Researcher: The target is a DUF2200 domain-containing protein from Agarivorans: MKSTQEQDDQIANMVFSKIYPLYLTKVEKKARTSNELNQVISWLTGYSEAVLQKHINGSATFEAFFADATINPNAKLITGKICGYKVEEIDNPITQQVRYLDKLVDELAKGHELKKILRSA

The starting nanobody, numbered sequentially, is: QVQLQESGGGLVQAGGSLRLSCAASGSTFYINNMGWYRQAPGKQRELVAHSLKSGRTNYADSVKGRFTISRDNAKNTVYLQMNSLKPEDTAVYYCNAKPLIGIDDPDDYWGQGTQVTVSS

Computed backbone of the complex, before any changes:
């Protein structure tokens, strides 16, 4: 199922620092830690801990956040549904990258091993 | 944990006006598209209006020109101004939150509903 232009625009303009605390709450409710969440985000984006902390405290939209990222080449191994869309079938690059993050956070909240969440070829 | 609280329903004569309010939590307001649906007795629930996070609005044909959806971001509240009401507008009106991002359950969230009755 394809996302609409309007949905893609809405997602791209969401501010990462407003979403990060919601992700943190989601994983902490399931006894996971901020360290694990940050490892997932760093794996996906290639960001160092210092750069990630800048974004956590900053004002970048998802568009800007992912534009400076070096997406892990194994991100293409992330498959399955989130928010009603199969992640692997998403056409818009920013939307797909946000859904990669959504999916990894969901796996963390479901108790998956970090080693398996952080895809290896 | 999403909570939506509708208010402003009631009984009004045809040609009259009502303003519905839907208050949401701050996180709910930020991560969802907000809208109004209605359900008349014996009928299916139908879309009345959406207020997209982008600010774009959409209306059902039956209410265009009479109803206006608006938002107050500071109060995390969406409104439905209903003018030139007709008996056909009689229904339970539901606030709706449609997720944009995978924080909570992927399903839509619904308020409890508020009755609008338009007498002829």
């Amino acid at each position: 199922m394809k996302s609409t232009q309007e949905q893609d625009d809405q997602i791209a303009n969401m501010v990462f620092s407003k979403i990060y605390p919601l992700y943190l709450t989601k994983v902490e409710k399931k006894a996971r830690t901020s360290n694990e969440l940050n490892q997932v985000i760093s794996w996906l984006t290639g960001y160092s801990e210092a750069v990630l902390q800048k974004h956590i405290n900053g004002s970048a939209t998802f568009e800007a956040f992912f534009a400076d990222a070096t997406i892990n080449p194994n991100a293409k191994l992330i498959t399955g549904k989130i928010c009603g869309y199969k992640v692997e079938e998403i056409d818009n690059p920013i939307t797909q990258q946000v859904r990669y993050l959504d999916k990894l956070v969901d796996e963390l909240a479901k108790g998956h091993e970090l080693k398996k969440i952080l895809r290896s070829a | 944990q999403v909570q939506l609280q509708e208010s402003g329903g009631g009984l009004v004569q045809a040609g009259g006006s009502l303003r519905l309010s839907c208050a949401a939590s701050g996180s709910t307001f930020y991560i969802n598209n907000m809208g109004w649906y209605r359900q008349a007795p014996g009928k299916q629930r139908e879309l009345v209006a959406h207020s997209l996070k982008s600010g774009r609005t959409n209306y059902a044909d039956s209410v265009k020109g009479r109803f206006t959806i608006s938002r107050d971001n500071a109060k995390n509240t969406v409104y439905l101004q209903m003018n030139s009401l007709k008996p056909e507008d009689t229904a339970v009106y539901y606030c709706n939150a449609k997720p944009l991002i995978g924080i909570d359950d992927p399903d839509d969230y619904w308020g409890q509903g508020t009755q609008v009755t338009v007498s002829s």

Modeller: All structures and binding effects here come from computation, not measurement.

Researcher: Would a nanobody with F29→S, Y30→F, K53→Y and G102→A be preferred over the starting design?

Modeller: No, the start is predicted to bind better and remains the current lead. Its Y30 in CDR1 rests against target M14, K18 and I19 and hydrogen-bonds to the V15 backbone, while its F29 has no steady contact. Its K53 in CDR2 meets target M14, and its G102 backbone in CDR3 hydrogen-bonds to target K26 and D102. The mutant cannot be placed reliably, so the cause is unclear.

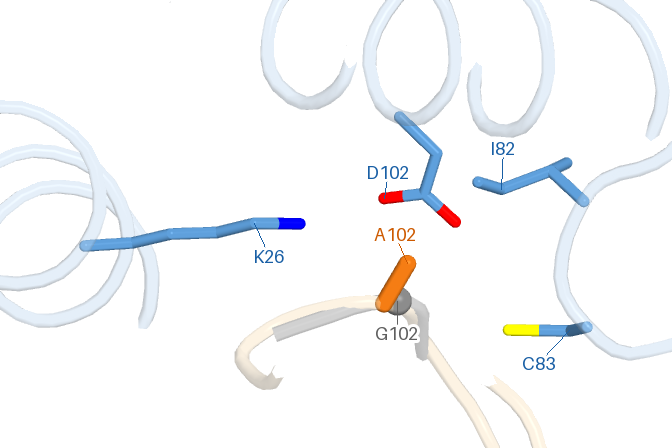
G102→A beside target K26, I82, C83 and D102, with the old side chain gray, the new one orange and target residues blue. These views use one predicted model apiece and draw its polar contacts as dashes; the discussion ignores those that don't recur across predictions.

Researcher: What is the expected outcome of L52→Q, L100→Y, G102→Y and I103→W?

Modeller: Binding is likely much impaired. In the current lead, L52 lies against target E6, L100 against target Q10 and M14, and I103 against target L22 and Y23. Three new aromatic rings may crowd CDR3, though there is no dependable pose to confirm it.

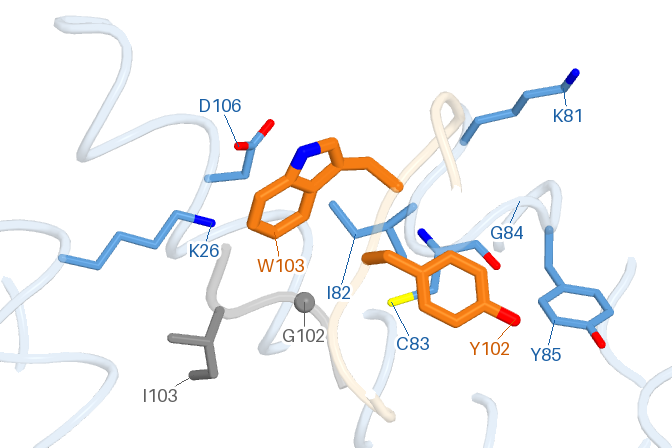
I103→W and G102→Y, laid onto the earlier pose, near target K26, I82, C83 and D106.

Researcher: Which way does affinity move with Y30→S, K53→L, L100→I and I101→R?

Modeller: Sharply downward, in the prediction. All four original side chains touch target M14, and binder I101 also reaches target F62 and V98. Putting a charged arginine among those nonpolar groups is plausibly costly, but the mutant's placement is uncertain and no substitution is isolated.

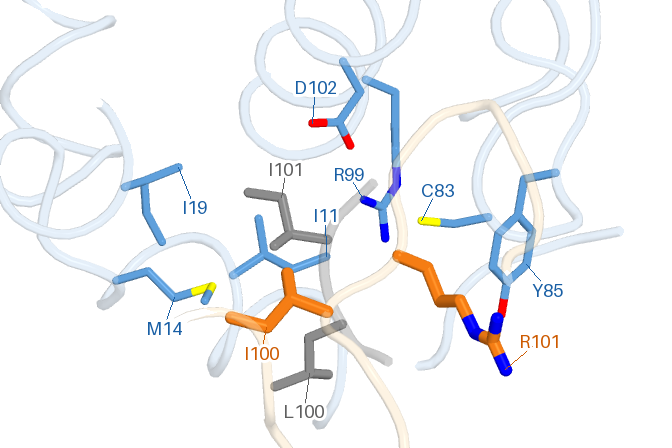
I101→R and L100→I, laid onto the earlier pose, near target I11, M14, I19 and R99.

Researcher: How would you characterise L100→Q alone?

Modeller: Very unfavourable: predicted binding suffers badly. Binder L100 nestles against target Q10 and M14 while its backbone hydrogen-bonds to target R99. Glutamine is similar in size but polar, and no convincing complex emerges, suggesting that this spot needs a hydrophobic side chain.

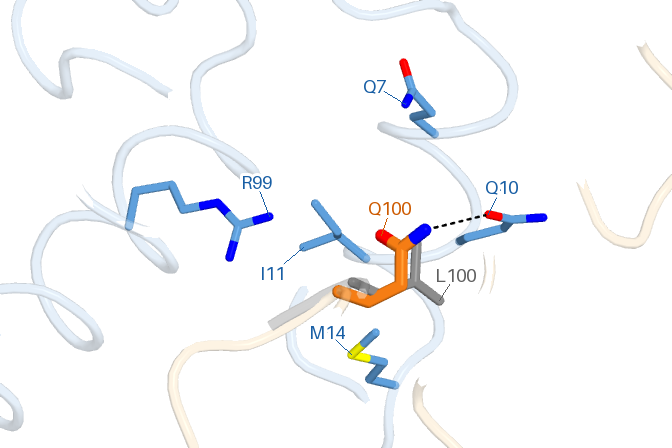
L100→Q beside target Q7, Q10, I11, M14 and R99.

Researcher: Is the effect of L100→K positive, negative or null?

Modeller: Strongly negative, as computed, again without a trustworthy pose. Lysine would bring a charge to where leucine covers target M14, with the positive target R99 nearby. Its long hydrocarbon stem apparently cannot compensate.

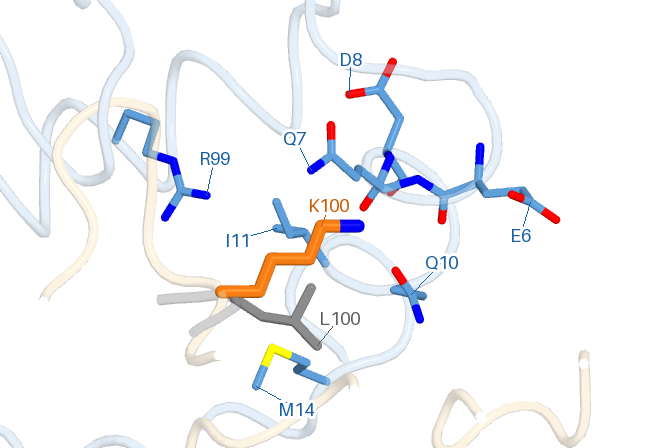
L100→K, laid onto the earlier pose, near target Q10, I11, M14 and R99.

Researcher: Does L52→N bring about stronger binding?

Modeller: Yes, stronger binding is predicted, and this mutant becomes the current lead. Leucine at this CDR2 position only leans on target E6. Asparagine keeps that contact and adds a hydrogen bond, probably a better match for a carboxylate. The pose also shifts: binder F29 takes over target K18 and I19 from binder Y30 and gains a backbone hydrogen bond to target Q10, while Y30 loses its bond to target V15.

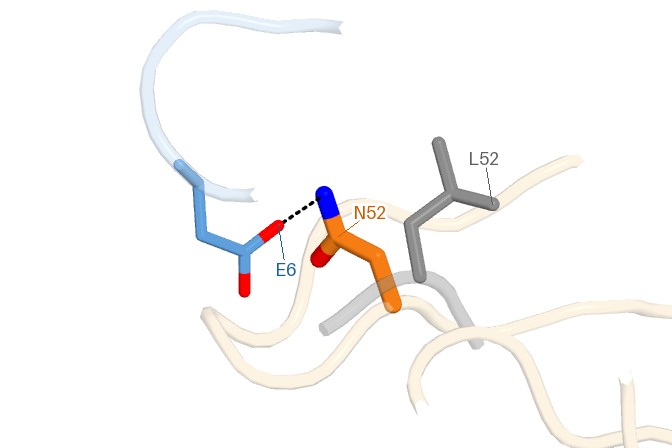
L52→N beside target E6, with the old binder laid onto the new pose.

Researcher: Would G102→K be preferred over the current lead?

Modeller: Yes, it is predicted to bind far better, so it is carried forward with N52. The backbone hydrogen bonds to target K26 and D102 survive, and the new side chain lies along target I82 and D106, forming a salt bridge with D106. Those gains seem to outweigh the like charge of nearby target K110 and the lost contact between binder I101 and target M14.

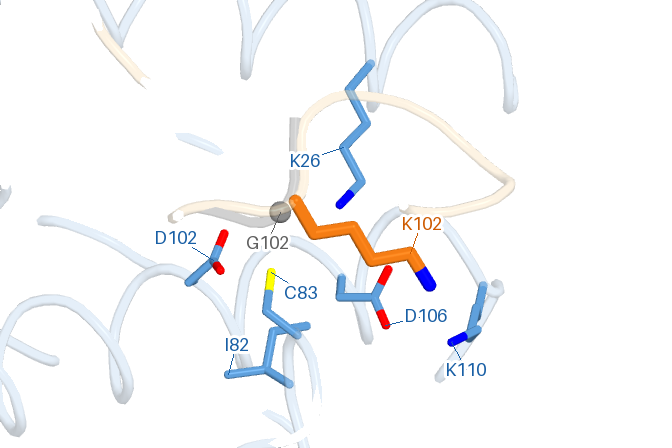
G102→K beside target K26, I82, D102, D106 and K110.

Researcher: What should we expect from F29→Y, K53→Y, S54→A and P99→I?

Modeller: Binding is likely far weaker. Binder Y29 still meets target K18 and I19, and adds M14, but hydrogen-bonds to the V15 backbone instead of Q10. Binder positions 53 and 54 lose their backbone bonds to target E6, and binder K102 loses its salt bridge. Binder I99, like the proline, only grazes target C83. The lost polar contacts may matter, but the blame cannot be divided among the substitutions.

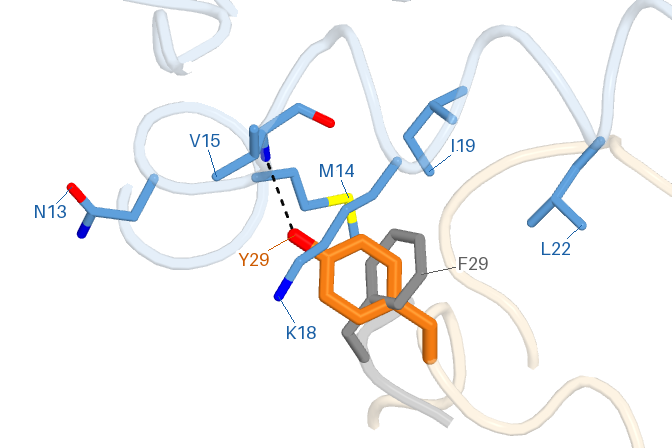
F29→Y beside target M14, V15, K18, I19 and L22.

Researcher: Where does affinity go with P99→R by itself?

Modeller: Steeply downward, by prediction. Either residue at this CDR3 position merely brushes target C83, so local contacts do not explain it. Elsewhere, despite some new contacts, binder F29 lets go of target Q10, K18 and I19. Proline's rigidity may hold the loop in a shape that suits the wider interface.

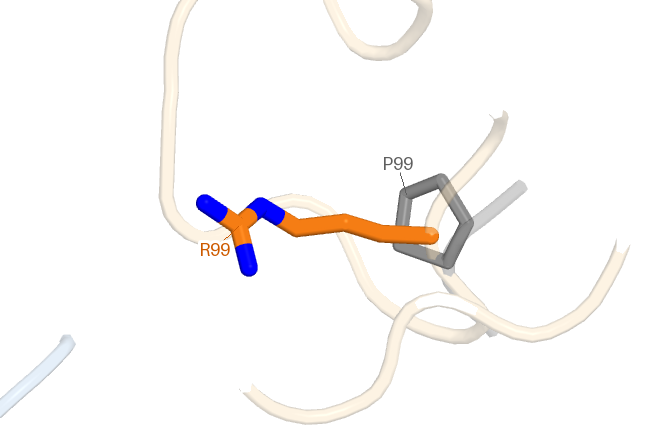
P99→R, with no target residue close enough to be drawn.

Researcher: Characterise the effect of K53→S.

Modeller: Unfavourable: modelled binding suffers. Binder position 53 trades its backbone hydrogen bond to target E6 for a bond to target Q10. The pose shifts, and binder N33 and N52 also reach Q10, but binder F29 again loses target Q10, K18 and I19. The new contacts appear not to repay those given up.

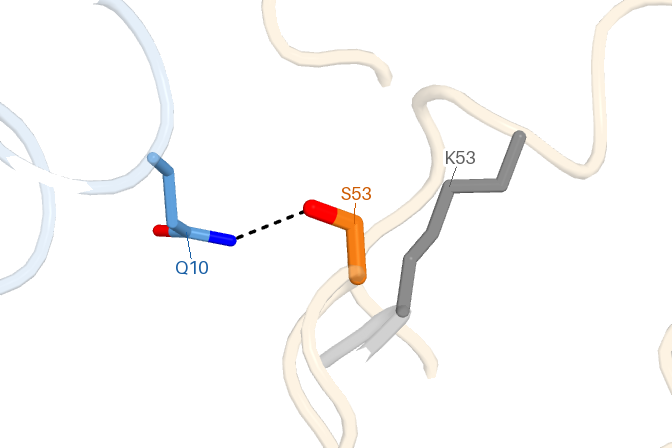
K53→S beside target Q10, with the old binder laid onto the new pose.

Researcher: Are N33→H, S54→Y, R56→D and L100→A together positive, negative or null?

Modeller: Heavily negative for predicted affinity. Binder A100 keeps the backbone bond to target R99 but loses leucine's packing against target Q7, Q10, I11 and M14. Binder Y54 engages target E6 while binder N52 releases it, and binder positions 33 and 56 make little or no contact either way. Shrinking residue 100 is a plausible cause, though it is not isolated here.

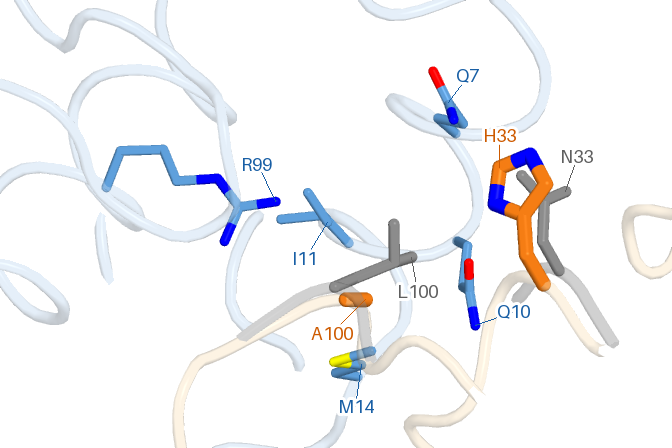
L100→A and N33→H beside target Q7, Q10, I11, M14 and R99.

Researcher: Do Y30→I, K53→R, S54→N and L100→I give stronger binding?

Modeller: Yes, computed binding is stronger, and all four join the current lead. Binder I100 preserves leucine's contacts, consistent with a need for aliphatic bulk. Binder R53 keeps the backbone bond to target E6 and adds packing against Q10, and binder I101 gains target Y23. There are losses too: binder I30 only skims target M14 and L22, where tyrosine packed, and binder N52 and N54 touch E6 without the earlier hydrogen bonds. The credit belongs to the set.

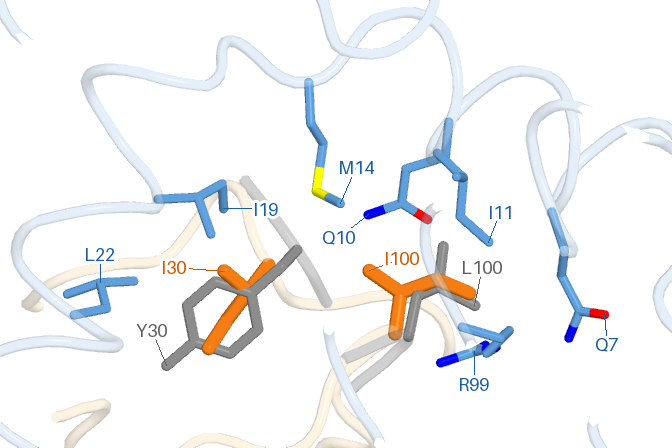
L100→I and Y30→I beside target Q7, Q10, I11, M14, I19 and L22.

Researcher: Would a mutant with S27→I, I101→V, K102→R and D104→G be preferred?

Modeller: No, the current lead is expected to bind far better. Its S27 touches target L22, its I101 fits against target I19, Y23 and D102, its K102 pairs with target D106, and its D104 just reaches target K29. Valine and arginine are conservative replacements, yet they change reach and shape. With no reliable pose for the mutant, the cause stays open.

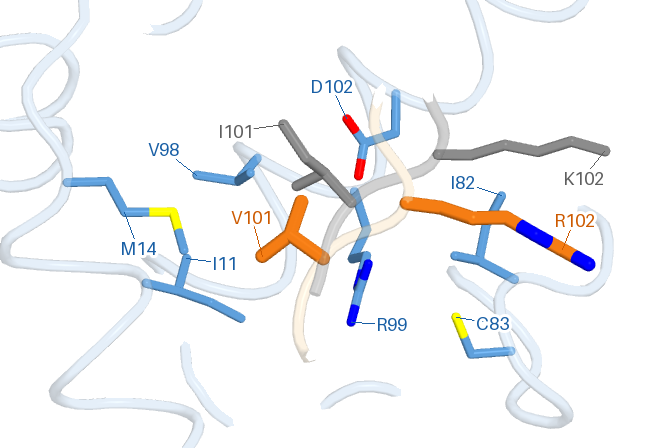
K102→R and I101→V beside target M14, I82, V98 and D102.

Researcher: What is the expected outcome of S27→L?

Modeller: Binding is likely greatly impaired. The small CDR1 serine sits against target L22, whereas leucine finds no lasting contact. The pose shifts and binder F29 loses target Q10, K18 and I19. There may be too little room for a larger side chain, even beside a hydrophobic neighbour.

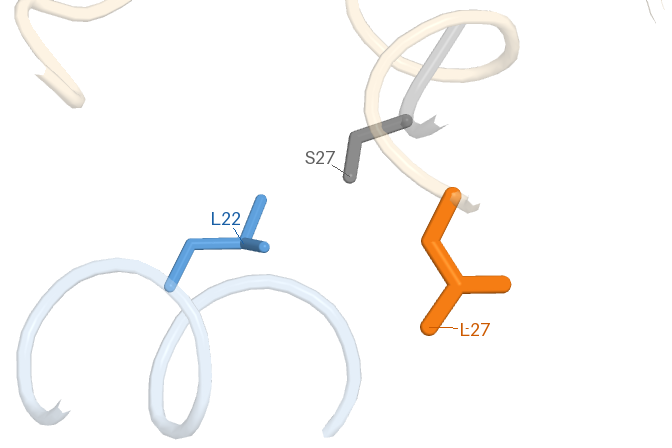
S27→L beside target L22.

Researcher: Which direction does affinity take with I30→L, I31→D, I100→V and I101→V?

Modeller: Far downward, as modelled, and the mutant has no well-defined placement. Valines shorten two binder side chains that cover the target surface around I11, M14, I19 and Y23. Aspartate adds a charge at binder position 31, whose backbone hydrogen-bonds to target Q10 in the current lead. Either change could contribute.

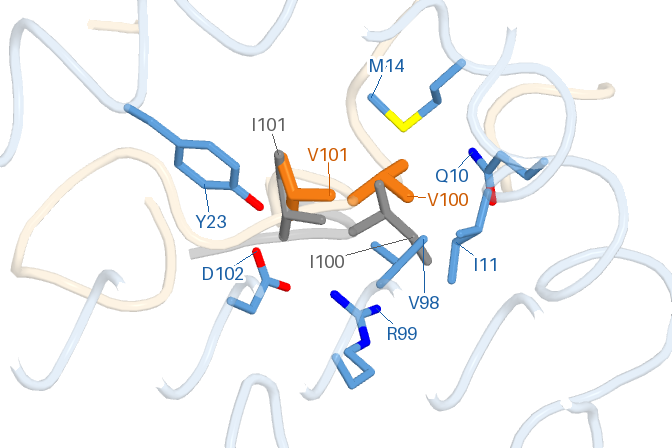
I101→V and I100→V beside target Q10, I11, M14, Y23 and D102.

Researcher: How would you describe the effect of I30→Y, I31→H, N52→Y and I101→N?

Modeller: Highly unfavourable for predicted binding. Binder N101 would put a polar amide where isoleucine meets target I19 and Y23, and binder Y52 a bulky ring where asparagine meets target E6. Both are only suspects, since the mutant's pose is unresolved.

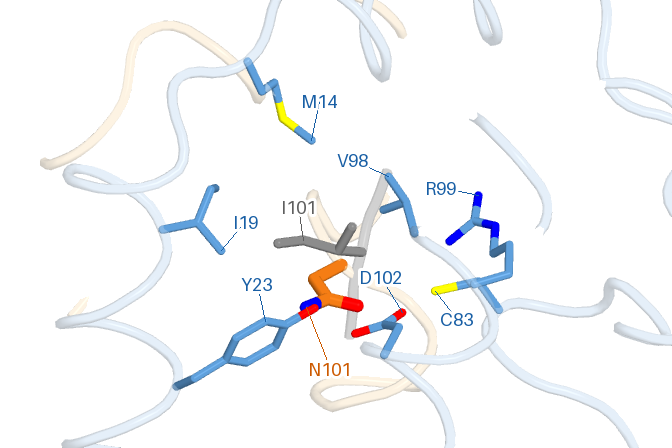
I101→N, laid onto the earlier pose, near target M14, I19, Y23 and D102.

Researcher: Is the effect of I103→L positive, negative or null?

Modeller: Null: predicted affinity is about the same, and the current lead keeps I103. Both isomers lie against target L22 and Y23, suggesting some freedom in shape here. The salt bridge from binder K102 to target D106 disappears without evident cost, so it may not be the whole reason that lysine helps.

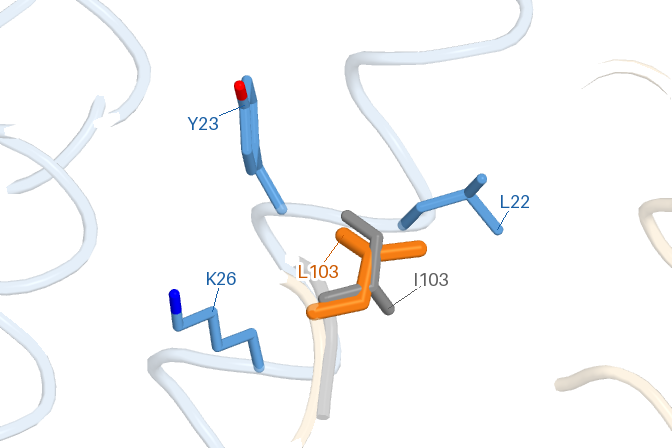
I103→L beside target L22, Y23 and K26.

Researcher: Which design is best overall?

Modeller: The one carrying Y30→I, L52→N, K53→R, S54→N, L100→I and G102→K. It is predicted to bind far better than the start, with a confidently modelled interface: QVQLQESGGGLVQAGGSLRLSCAASGSTFIINNMGWYRQAPGKQRELVAHSNRNGRTNYADSVKGRFTISRDNAKNTVYLQMNSLKPEDTAVYYCNAKPIIKIDDPDDYWGQGTQVTVSS

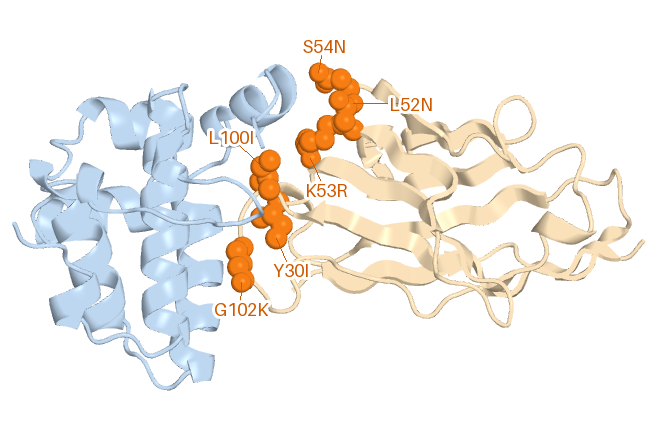
The whole final complex, with the target pale blue, the binder pale orange and side chains that differ from the start as orange spheres.

Researcher: What does this target want from a binder?

Modeller: The predictions favour sizeable aliphatic side chains in CDR3: leucine or isoleucine at 100 against target Q7, Q10, I11 and M14, and either at 103 against target L22 and Y23. Isoleucine at 101 suits target I19 and Y23, though its replacements only appear alongside other substitutions. Lysine at 102 gives the largest single predicted gain, reaching target I82 and D106 while keeping its backbone bonds.

In CDR2, they favour polar residues around target E6 and Q10, most clearly asparagine at 52, with lysine or arginine at 53. In CDR1, they favour a small serine at 27 and phenylalanine at 29 against target K18, I19 and L22, with binder N32 hydrogen-bonding to target E6, Q7 and Q10.

They argue against polar or charged residues at binder position 100, bulk at 27, serine at 53 and replacing the proline at 99. Several predicted losses coincide with binder F29 leaving its contacts, so a substitution is best judged across the whole interface.